Changing a nanobody side chain by side chain against ribosomal protein bS6

A tryptophan is the only aromatic residue at this site on small ribosomal subunit protein bS6, a component of the bacterial ribosome. It lies on a strand of mixed hydrophobic and charged residues, and helices supply the rest of the surface that the nanobody faces.

Target sequence: MRRYETIFILRPNAGEEEINRVIESTSKIILDEKGTIIELAKWGMKKLAYLIKKESLGYYVYCDYAGTPAAVSEIERKFRIDDLVLKYLTIKTANSITEEGIEEAMAAIAAKATALQESEETDDGESDDVENNDDEDAE

Starting nanobody sequence: EVQLVESGGGLVQPGGSLTLSCAASGFTIIFTPMAWYRQAPGKKRELVAYIVTDRNTLYMKSVKGRFTISRDNAKNSVYLQMNSLRAEDTAVYYCAADPDGDNRWYWGQGTLVTVSS

Backbone model:
């Protein structure tokens, strides 16, 4: 398995069902090739730096995944023929990744949810003492 | 407005089972990163399970094989099925989501699970 990042940009008039069908198709190709999605992010509607197919806005989707070169080729083939897809880009970020490396990468994404909260708790030392008073009435 | 509401916590005997629910509103859970966390007294909050798709999940090692994360798109809800519960599973369980993909996670209020004889 290799590690890739793919960004694809969809037409601004694409409905939620259409967006989800493109994402599902992409996800299915990865998973059917025994790959794993490490992070999937709907970045949403953004202004384009220049017009693409006469559009000034696009719906951005980001995918970080472990996959095969064959999966990438099929994903991009489907993007090329899909009128909803304005633009796409795939970058290989590692030549190989192990199952342990995939699990670590997925855990690191999930860990971001607590990293900011841990920082805030540390910065608010007195709030930690007050907010985390465990002798409140657990009995 | 983004909201997550956990339910299903309670007191259960060791070896027992519980199902936690997380009802989401203000966003669709479809292809949104979602997770369950827990915080035991005096400990840091830790990841329990993570879901991107029904076929794309991650579990912490101590719960793998005992816990299952799942979702119901029609109810816009995420579940944690907890089997073979142990005393060390006692914690407040939190549902979390990153609906905008910007690593600004939203959290529920938590639901308490107590595993005791």

Every structure and binding effect described here comes from computation, and none is measured. Residues are numbered sequentially along each chain, without an antibody numbering scheme. Each variant is built on the current lead, the best design so far, and compared with it.

1. It seems that changing leucine 58 to histidine in CDR2 of the starting design is highly unfavorable to predicted binding. Leu58 rests against the target's Glu103, Met106 and Ala107. The variant has no reliable bound model, so one can only infer that a polar, rigid ring suits this partly greasy helical patch poorly. Leucine stays.

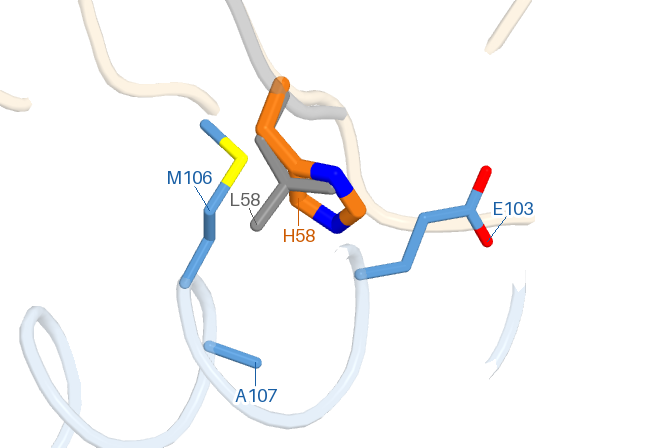
Leucine 58 to histidine is overlaid on the earlier pose, with the old side chain in gray, the new one in orange, and target Glu103, Met106 and Ala107 in blue. The close-ups each come from a single predicted structure, whose polar contacts are dashed; a bond that most other predictions lack is treated as absent in the text.

2. Next comes tyrosine 50 to glycine in CDR2, and the prediction is sharply reduced binding. Tyr50 lies against target Met106, whereas the variant cannot be placed with confidence. Glycine removes the whole ring and loosens the backbone, either of which could account for the loss. The lead keeps its tyrosine.

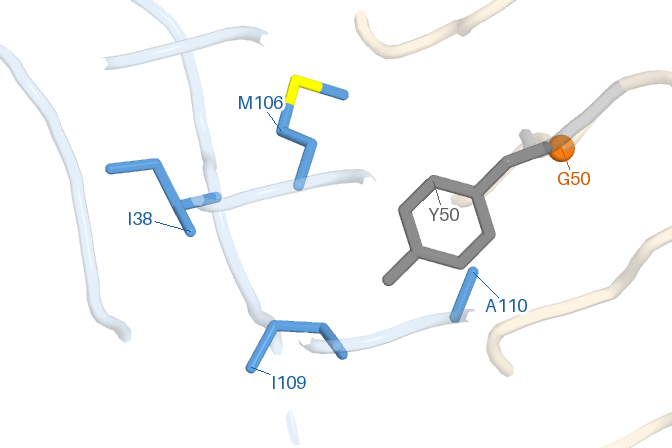
Tyrosine 50 to glycine is overlaid on the earlier pose beside target Ile38, Met106, Ile109 and Ala110.

3. Against the current lead, arginine 55 to lysine in CDR2 likely loses on predicted binding, by a wide margin. Arg55 leans on target Leu31 and forms a salt bridge with target Asp32. No trustworthy pose emerges with lysine. Since the positive charge is preserved, arginine's reach or its flat, hydrogen-bonding tip may be what matters. Arginine stays.

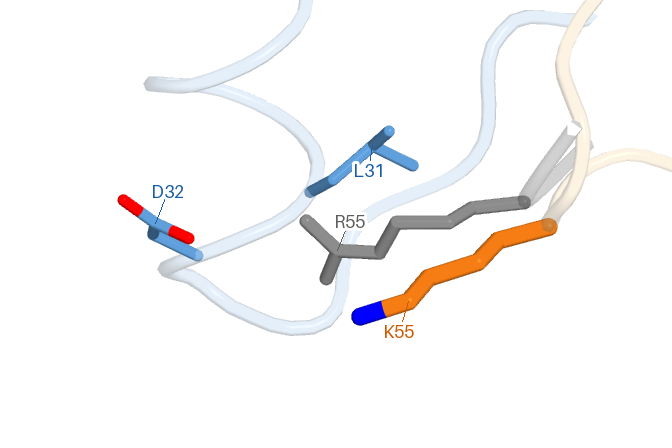
Arginine 55 to lysine is shown with target Leu31 and Asp32.

4. One would expect the variant with asparagine 56 to serine, in CDR2, to bind the target more tightly than the current lead. Asn56 touches target Leu31 and Ile37 and hydrogen bonds to the Ile37 backbone. Serine keeps the bond and the packing at Ile37 while giving up Leu31. A smaller side chain may make the same bond with less crowding, though the contacts alone do not explain the gain. Ser56 is carried forward.

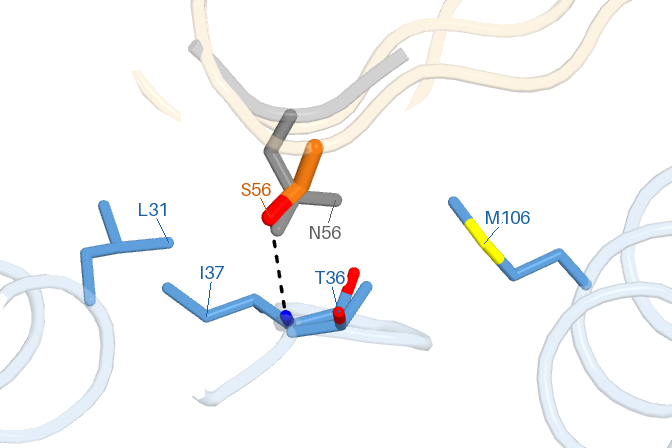
Asparagine 56 to serine is shown with target Leu31, Thr36, Ile37 and Met106.

5. It seems that threonine 32 to isoleucine in CDR1 and tryptophan 105 to serine in CDR3, placed together in the current lead, are very unfavorable to predicted binding. Thr32 has no lasting contact with the target, while Trp105 covers target Ala113. The variant yields no dependable complex. Losing a broad ring over a small alanine is a plausible cause, but the two changes cannot be separated, and neither is kept.

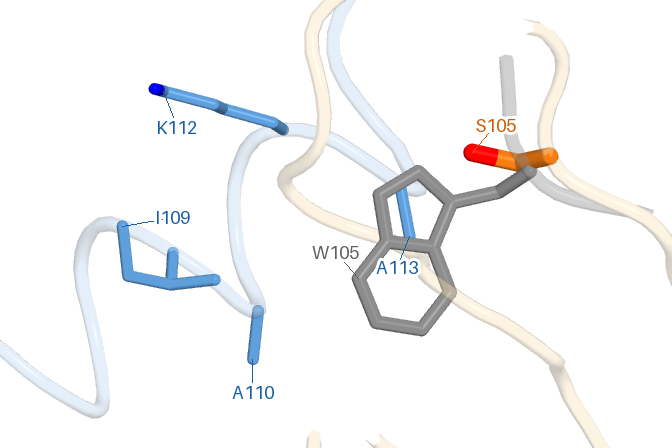
Tryptophan 105 to serine is overlaid on the earlier pose near target Ile109, Ala110, Lys112 and Ala113.

6. Consider phenylalanine 31 to isoleucine in CDR1 with arginine 55 to asparagine in CDR2. The predicted call is much weaker binding. Phe31 nestles against target Ile23, Glu24 and Leu40, and Arg55 pairs with target Asp32. Where the new side chains would sit is uncertain. The lost ring, the lost charge or both could be responsible, and the lead is unchanged.

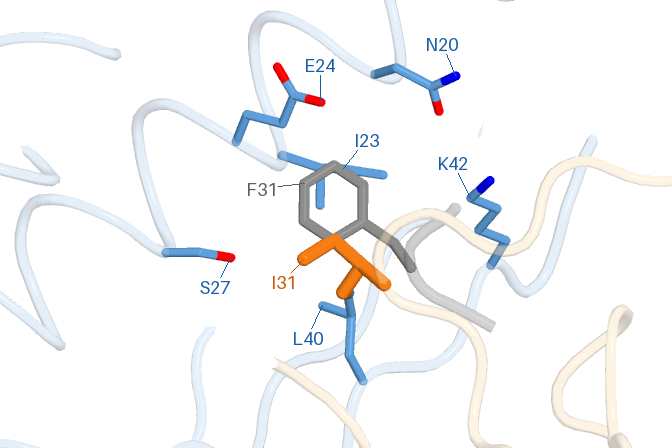
Phenylalanine 31 to isoleucine is shown with target Asn20, Ile23, Glu24, Ser27, Leu40 and Lys42.

7. Against the current lead, isoleucine 30 to valine in CDR1 likely ties on predicted binding. Ile30 hydrogen bonds through its backbone to target Lys42, which valine only grazes. The near tie suggests that neither aliphatic side chain contributes much here. Ile30 remains in the lead.

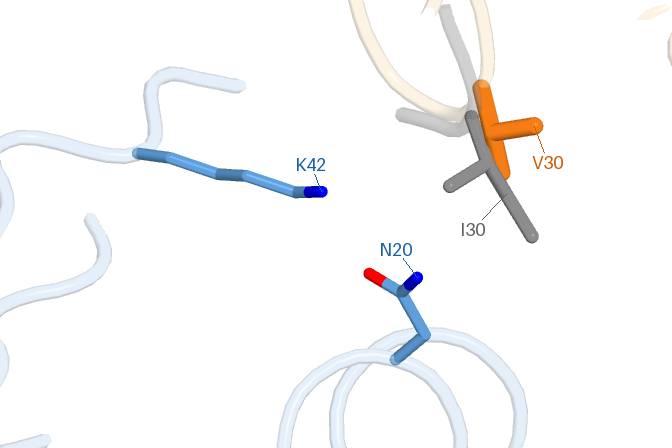
Isoleucine 30 to valine is shown with target Asn20 and Lys42.

8. One would expect the variant with asparagine 103 to aspartate, in CDR3, to bind more weakly than the current lead. The binder's Asn103 lies along target Lys112. Aspartate keeps that contact and adds a salt bridge to the lysine, but also brings negative charge close to target Glu39. Repulsion, along with the cost of stripping water from a carboxylate, probably outweighs the new pairing. Asparagine stays.

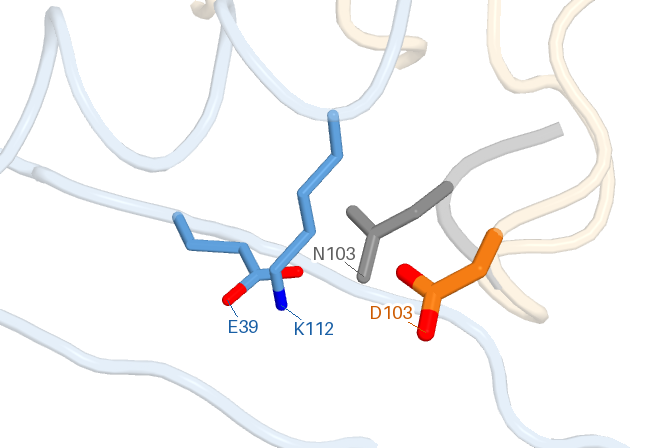
Asparagine 103 to aspartate is shown with target Glu39 and Lys112.

9. It seems that isoleucine 30 to arginine and proline 33 to glutamine, both in CDR1, are together strongly favorable to predicted binding in the current lead. Arg30 retains the backbone bond to target Lys42, settles against Asn20 and forms a salt bridge with Glu24. Where Pro33 only brushes target Leu40, Gln33 hydrogen bonds to that residue's backbone and contacts target Glu39. Elsewhere, binder Thr28 gains a hydrogen bond to target Glu16, and binder Val52 regains contact with Leu40. Charge pairing on the helix and hydrogen bonding to the strand may both help, and both changes are carried forward.

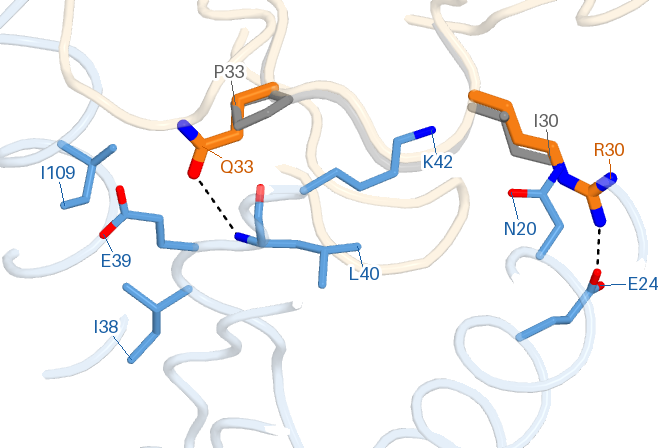
Isoleucine 30 to arginine and proline 33 to glutamine are shown with target Asn20, Glu24, Glu39, Leu40 and Lys42.

10. For phenylalanine 31 to asparagine in CDR1, the prediction is enhanced binding. In the current lead, Phe31 touches target Asn20, Ile23, Glu24, Leu40 and Lys42. Asparagine still fits against Ile23, Glu24 and Leu40, and it hydrogen bonds to Asn20 and Glu24. Binder Arg30 gains a salt bridge with target Glu17, while binder Gln33 loses its packing against Glu39. An amide apparently serves the polar groups of this patch better than a phenyl ring can. Asn31 joins the lead.

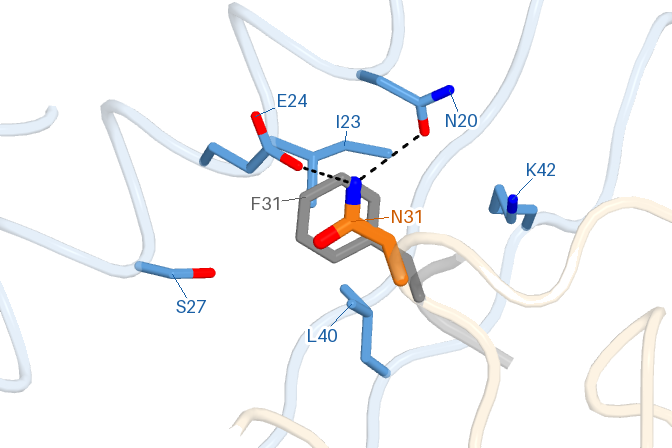
Phenylalanine 31 to asparagine is shown with target Asn20, Ile23, Glu24, Ser27, Leu40 and Lys42.

11. Against the current lead, arginine 30 to threonine in CDR1 likely loses on predicted binding. Threonine preserves the contact with target Asn20 and the backbone bond to Lys42, but the salt bridges to Glu17 and Glu24 disappear. Binder Asn31 also lets go of Glu24, although binder Gln33 picks up packing against target Glu39 and Leu40. This single change suggests that a long, positive side chain is valuable in its own right beside the acidic helix. Arg30 stays.

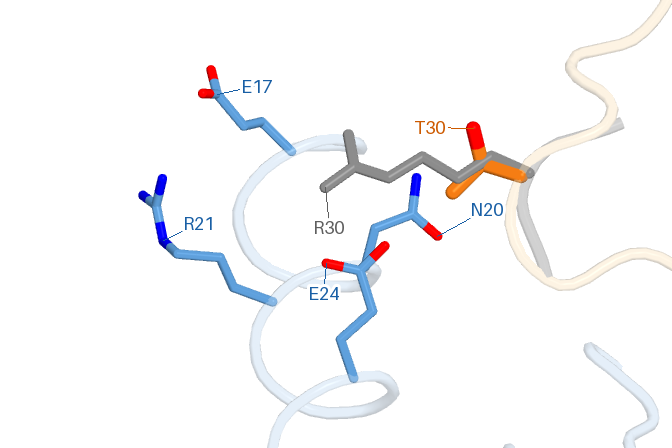
Arginine 30 to threonine is shown with target Glu17, Asn20, Arg21 and Glu24.

12. One would expect the variant with glycine 101 to tryptophan, in CDR3, to bind far more weakly than the current lead. Gly101 makes only glancing contact with target Glu39, Ala41 and Trp43, and the variant finds no convincing bound arrangement. There may be no room for an indole ring, or the loop may need a backbone shape that glycine allows. Glycine is retained.

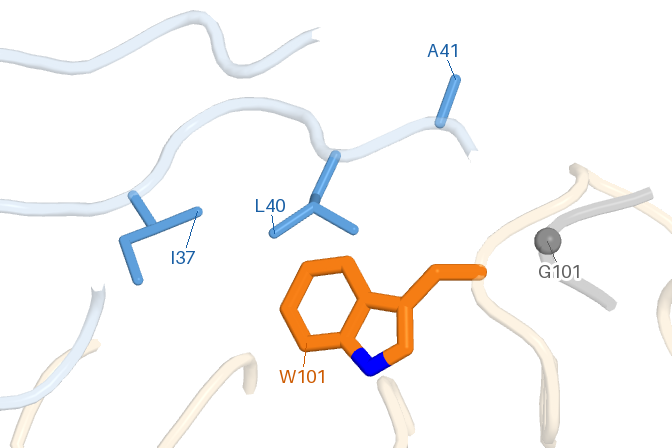
Glycine 101 to tryptophan is shown with target Ile37, Leu40 and Ala41.

13. It seems that leucine 58 to aspartate in CDR2 with asparagine 103 to glutamate in CDR3 is highly unfavorable to the current lead's predicted binding. Leu58 normally meets target Glu103, Met106 and Ala107, and binder Asn103 meets target Lys112. The new contacts cannot be read reliably. Each change could put an acid near a target acid, Glu103 and Glu39 respectively, but neither can be blamed alone. Both are dropped.

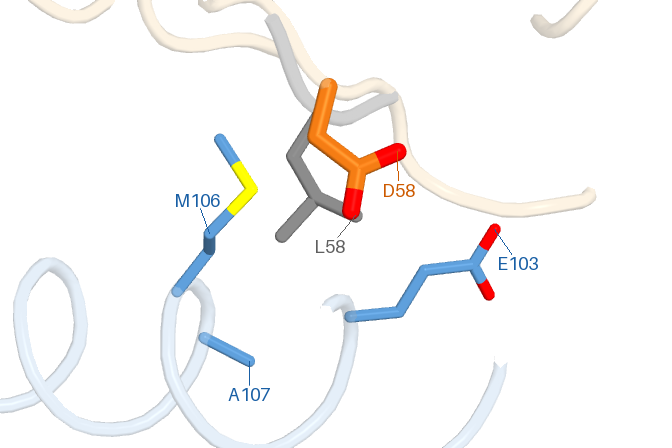
Leucine 58 to aspartate is overlaid on the earlier pose beside target Glu103, Met106 and Ala107.

14. Now take asparagine 31 to aspartate in CDR1 with proline 99 to leucine in CDR3. The predicted call is greatly reduced binding. Asn31 hydrogen bonds to target Asn20 and Glu24, while Pro99 just skims target Lys42. With no credible model of the variant complex, the cause stays open: aspartate would lose the amide donor and could repel Glu24, and leucine could reshape CDR3. The lead takes neither change.

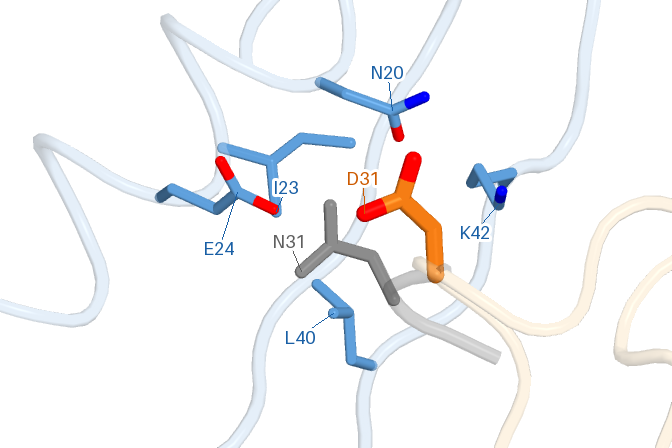
Asparagine 31 to aspartate is overlaid on the earlier pose near target Asn20, Ile23, Glu24, Leu40 and Lys42.

15. Against the current lead, the CDR2 pair of arginine 55 to isoleucine and serine 56 to glutamate likely loses heavily on predicted binding. Ile55 still touches target Leu31, but lacks arginine's hydrogen bond to that backbone and its salt bridge with Asp32. Glu56 lies against target Thr36 and Ile37 without serine's bond to the Ile37 backbone. Binder Lys64 also loses its salt bridge with target Glu103, while binder Arg45 gains contact with target Gln117. Packing seems a poor substitute for these polar links, though each change's share is unknown. Neither is kept.

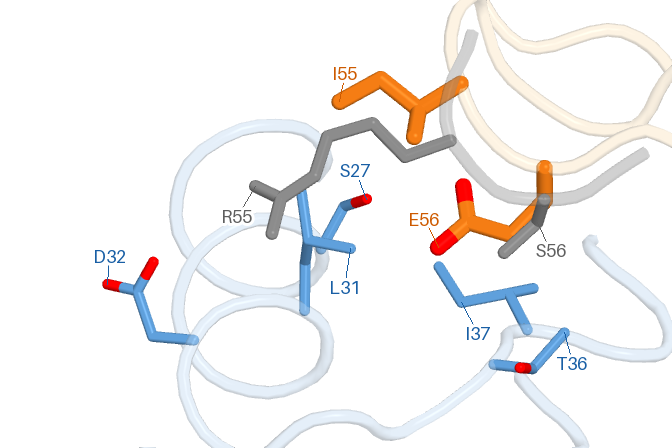
Serine 56 to glutamate and arginine 55 to isoleucine are shown with target Ser27, Leu31, Asp32, Thr36 and Ile37.

16. One would expect the variant with leucine 58 to threonine, in CDR2, to bind more weakly than the current lead. Leucine spans target Glu103, Met106 and Ala107, whereas threonine reaches only Met106. Binder Tyr50 also loses contact with target Ala110. In keeping with the histidine and aspartate variants, this position appears to prefer a nonpolar side chain with leucine's reach. Leucine stays.

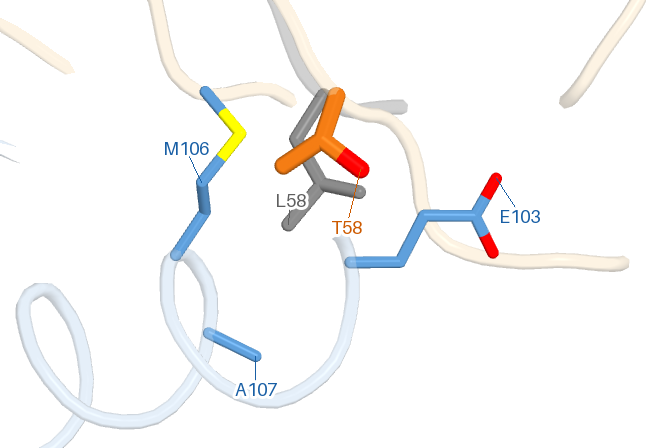
Leucine 58 to threonine is shown with target Glu103, Met106 and Ala107.

The best design overall is variant 10, which combines isoleucine 30 to arginine, phenylalanine 31 to asparagine, proline 33 to glutamine and asparagine 56 to serine. It is predicted to bind far better than the starting design, and its interface is modelled with confidence.

Final nanobody sequence: EVQLVESGGGLVQPGGSLTLSCAASGFTIRNTQMAWYRQAPGKKRELVAYIVTDRSTLYMKSVKGRFTISRDNAKNSVYLQMNSLRAEDTAVYYCAADPDGDNRWYWGQGTLVTVSS

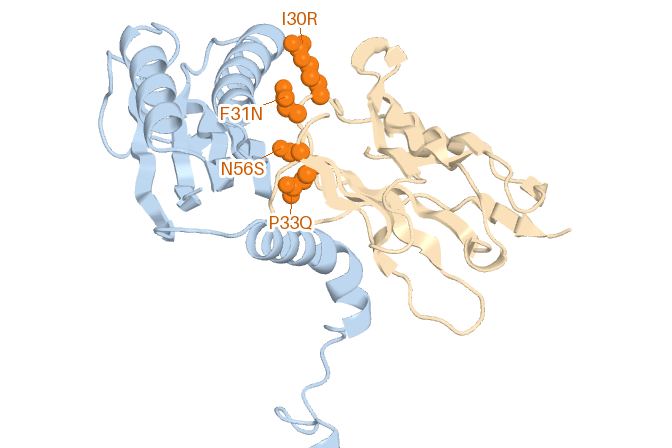
The whole final complex is shown with the target in pale blue, the binder in pale orange and the side chains that differ from the start as orange spheres.

Against this target, the predictions favor a polar CDR1 facing the acidic helix. That means arginine at binder position 30 to reach target Glu17 and Glu24, and a neutral amide at 31 to hydrogen bond with target Asn20 and Glu24. Glutamine at 33 bonds to the target's strand, although its separate worth is untested. In CDR2, they favor tyrosine at 50 and leucine at 58 around target Met106, arginine at 55 for target Asp32, and a small hydrogen-bonding serine at 56 for the target's Ile37 backbone.

The favored design also keeps binder Tyr37, Leu47, Trp105 and Trp107 over the target's alanine-rich helix and Lys64 beside target Glu103, though none of these is changed on its own. In CDR3, the predictions prefer glycine to tryptophan at 101 and a neutral asparagine at 103. They argue against placing acids near the target's glutamates, shrinking the side chains that cover Met106 or making them more polar, and assuming that lysine can stand in for arginine at 55.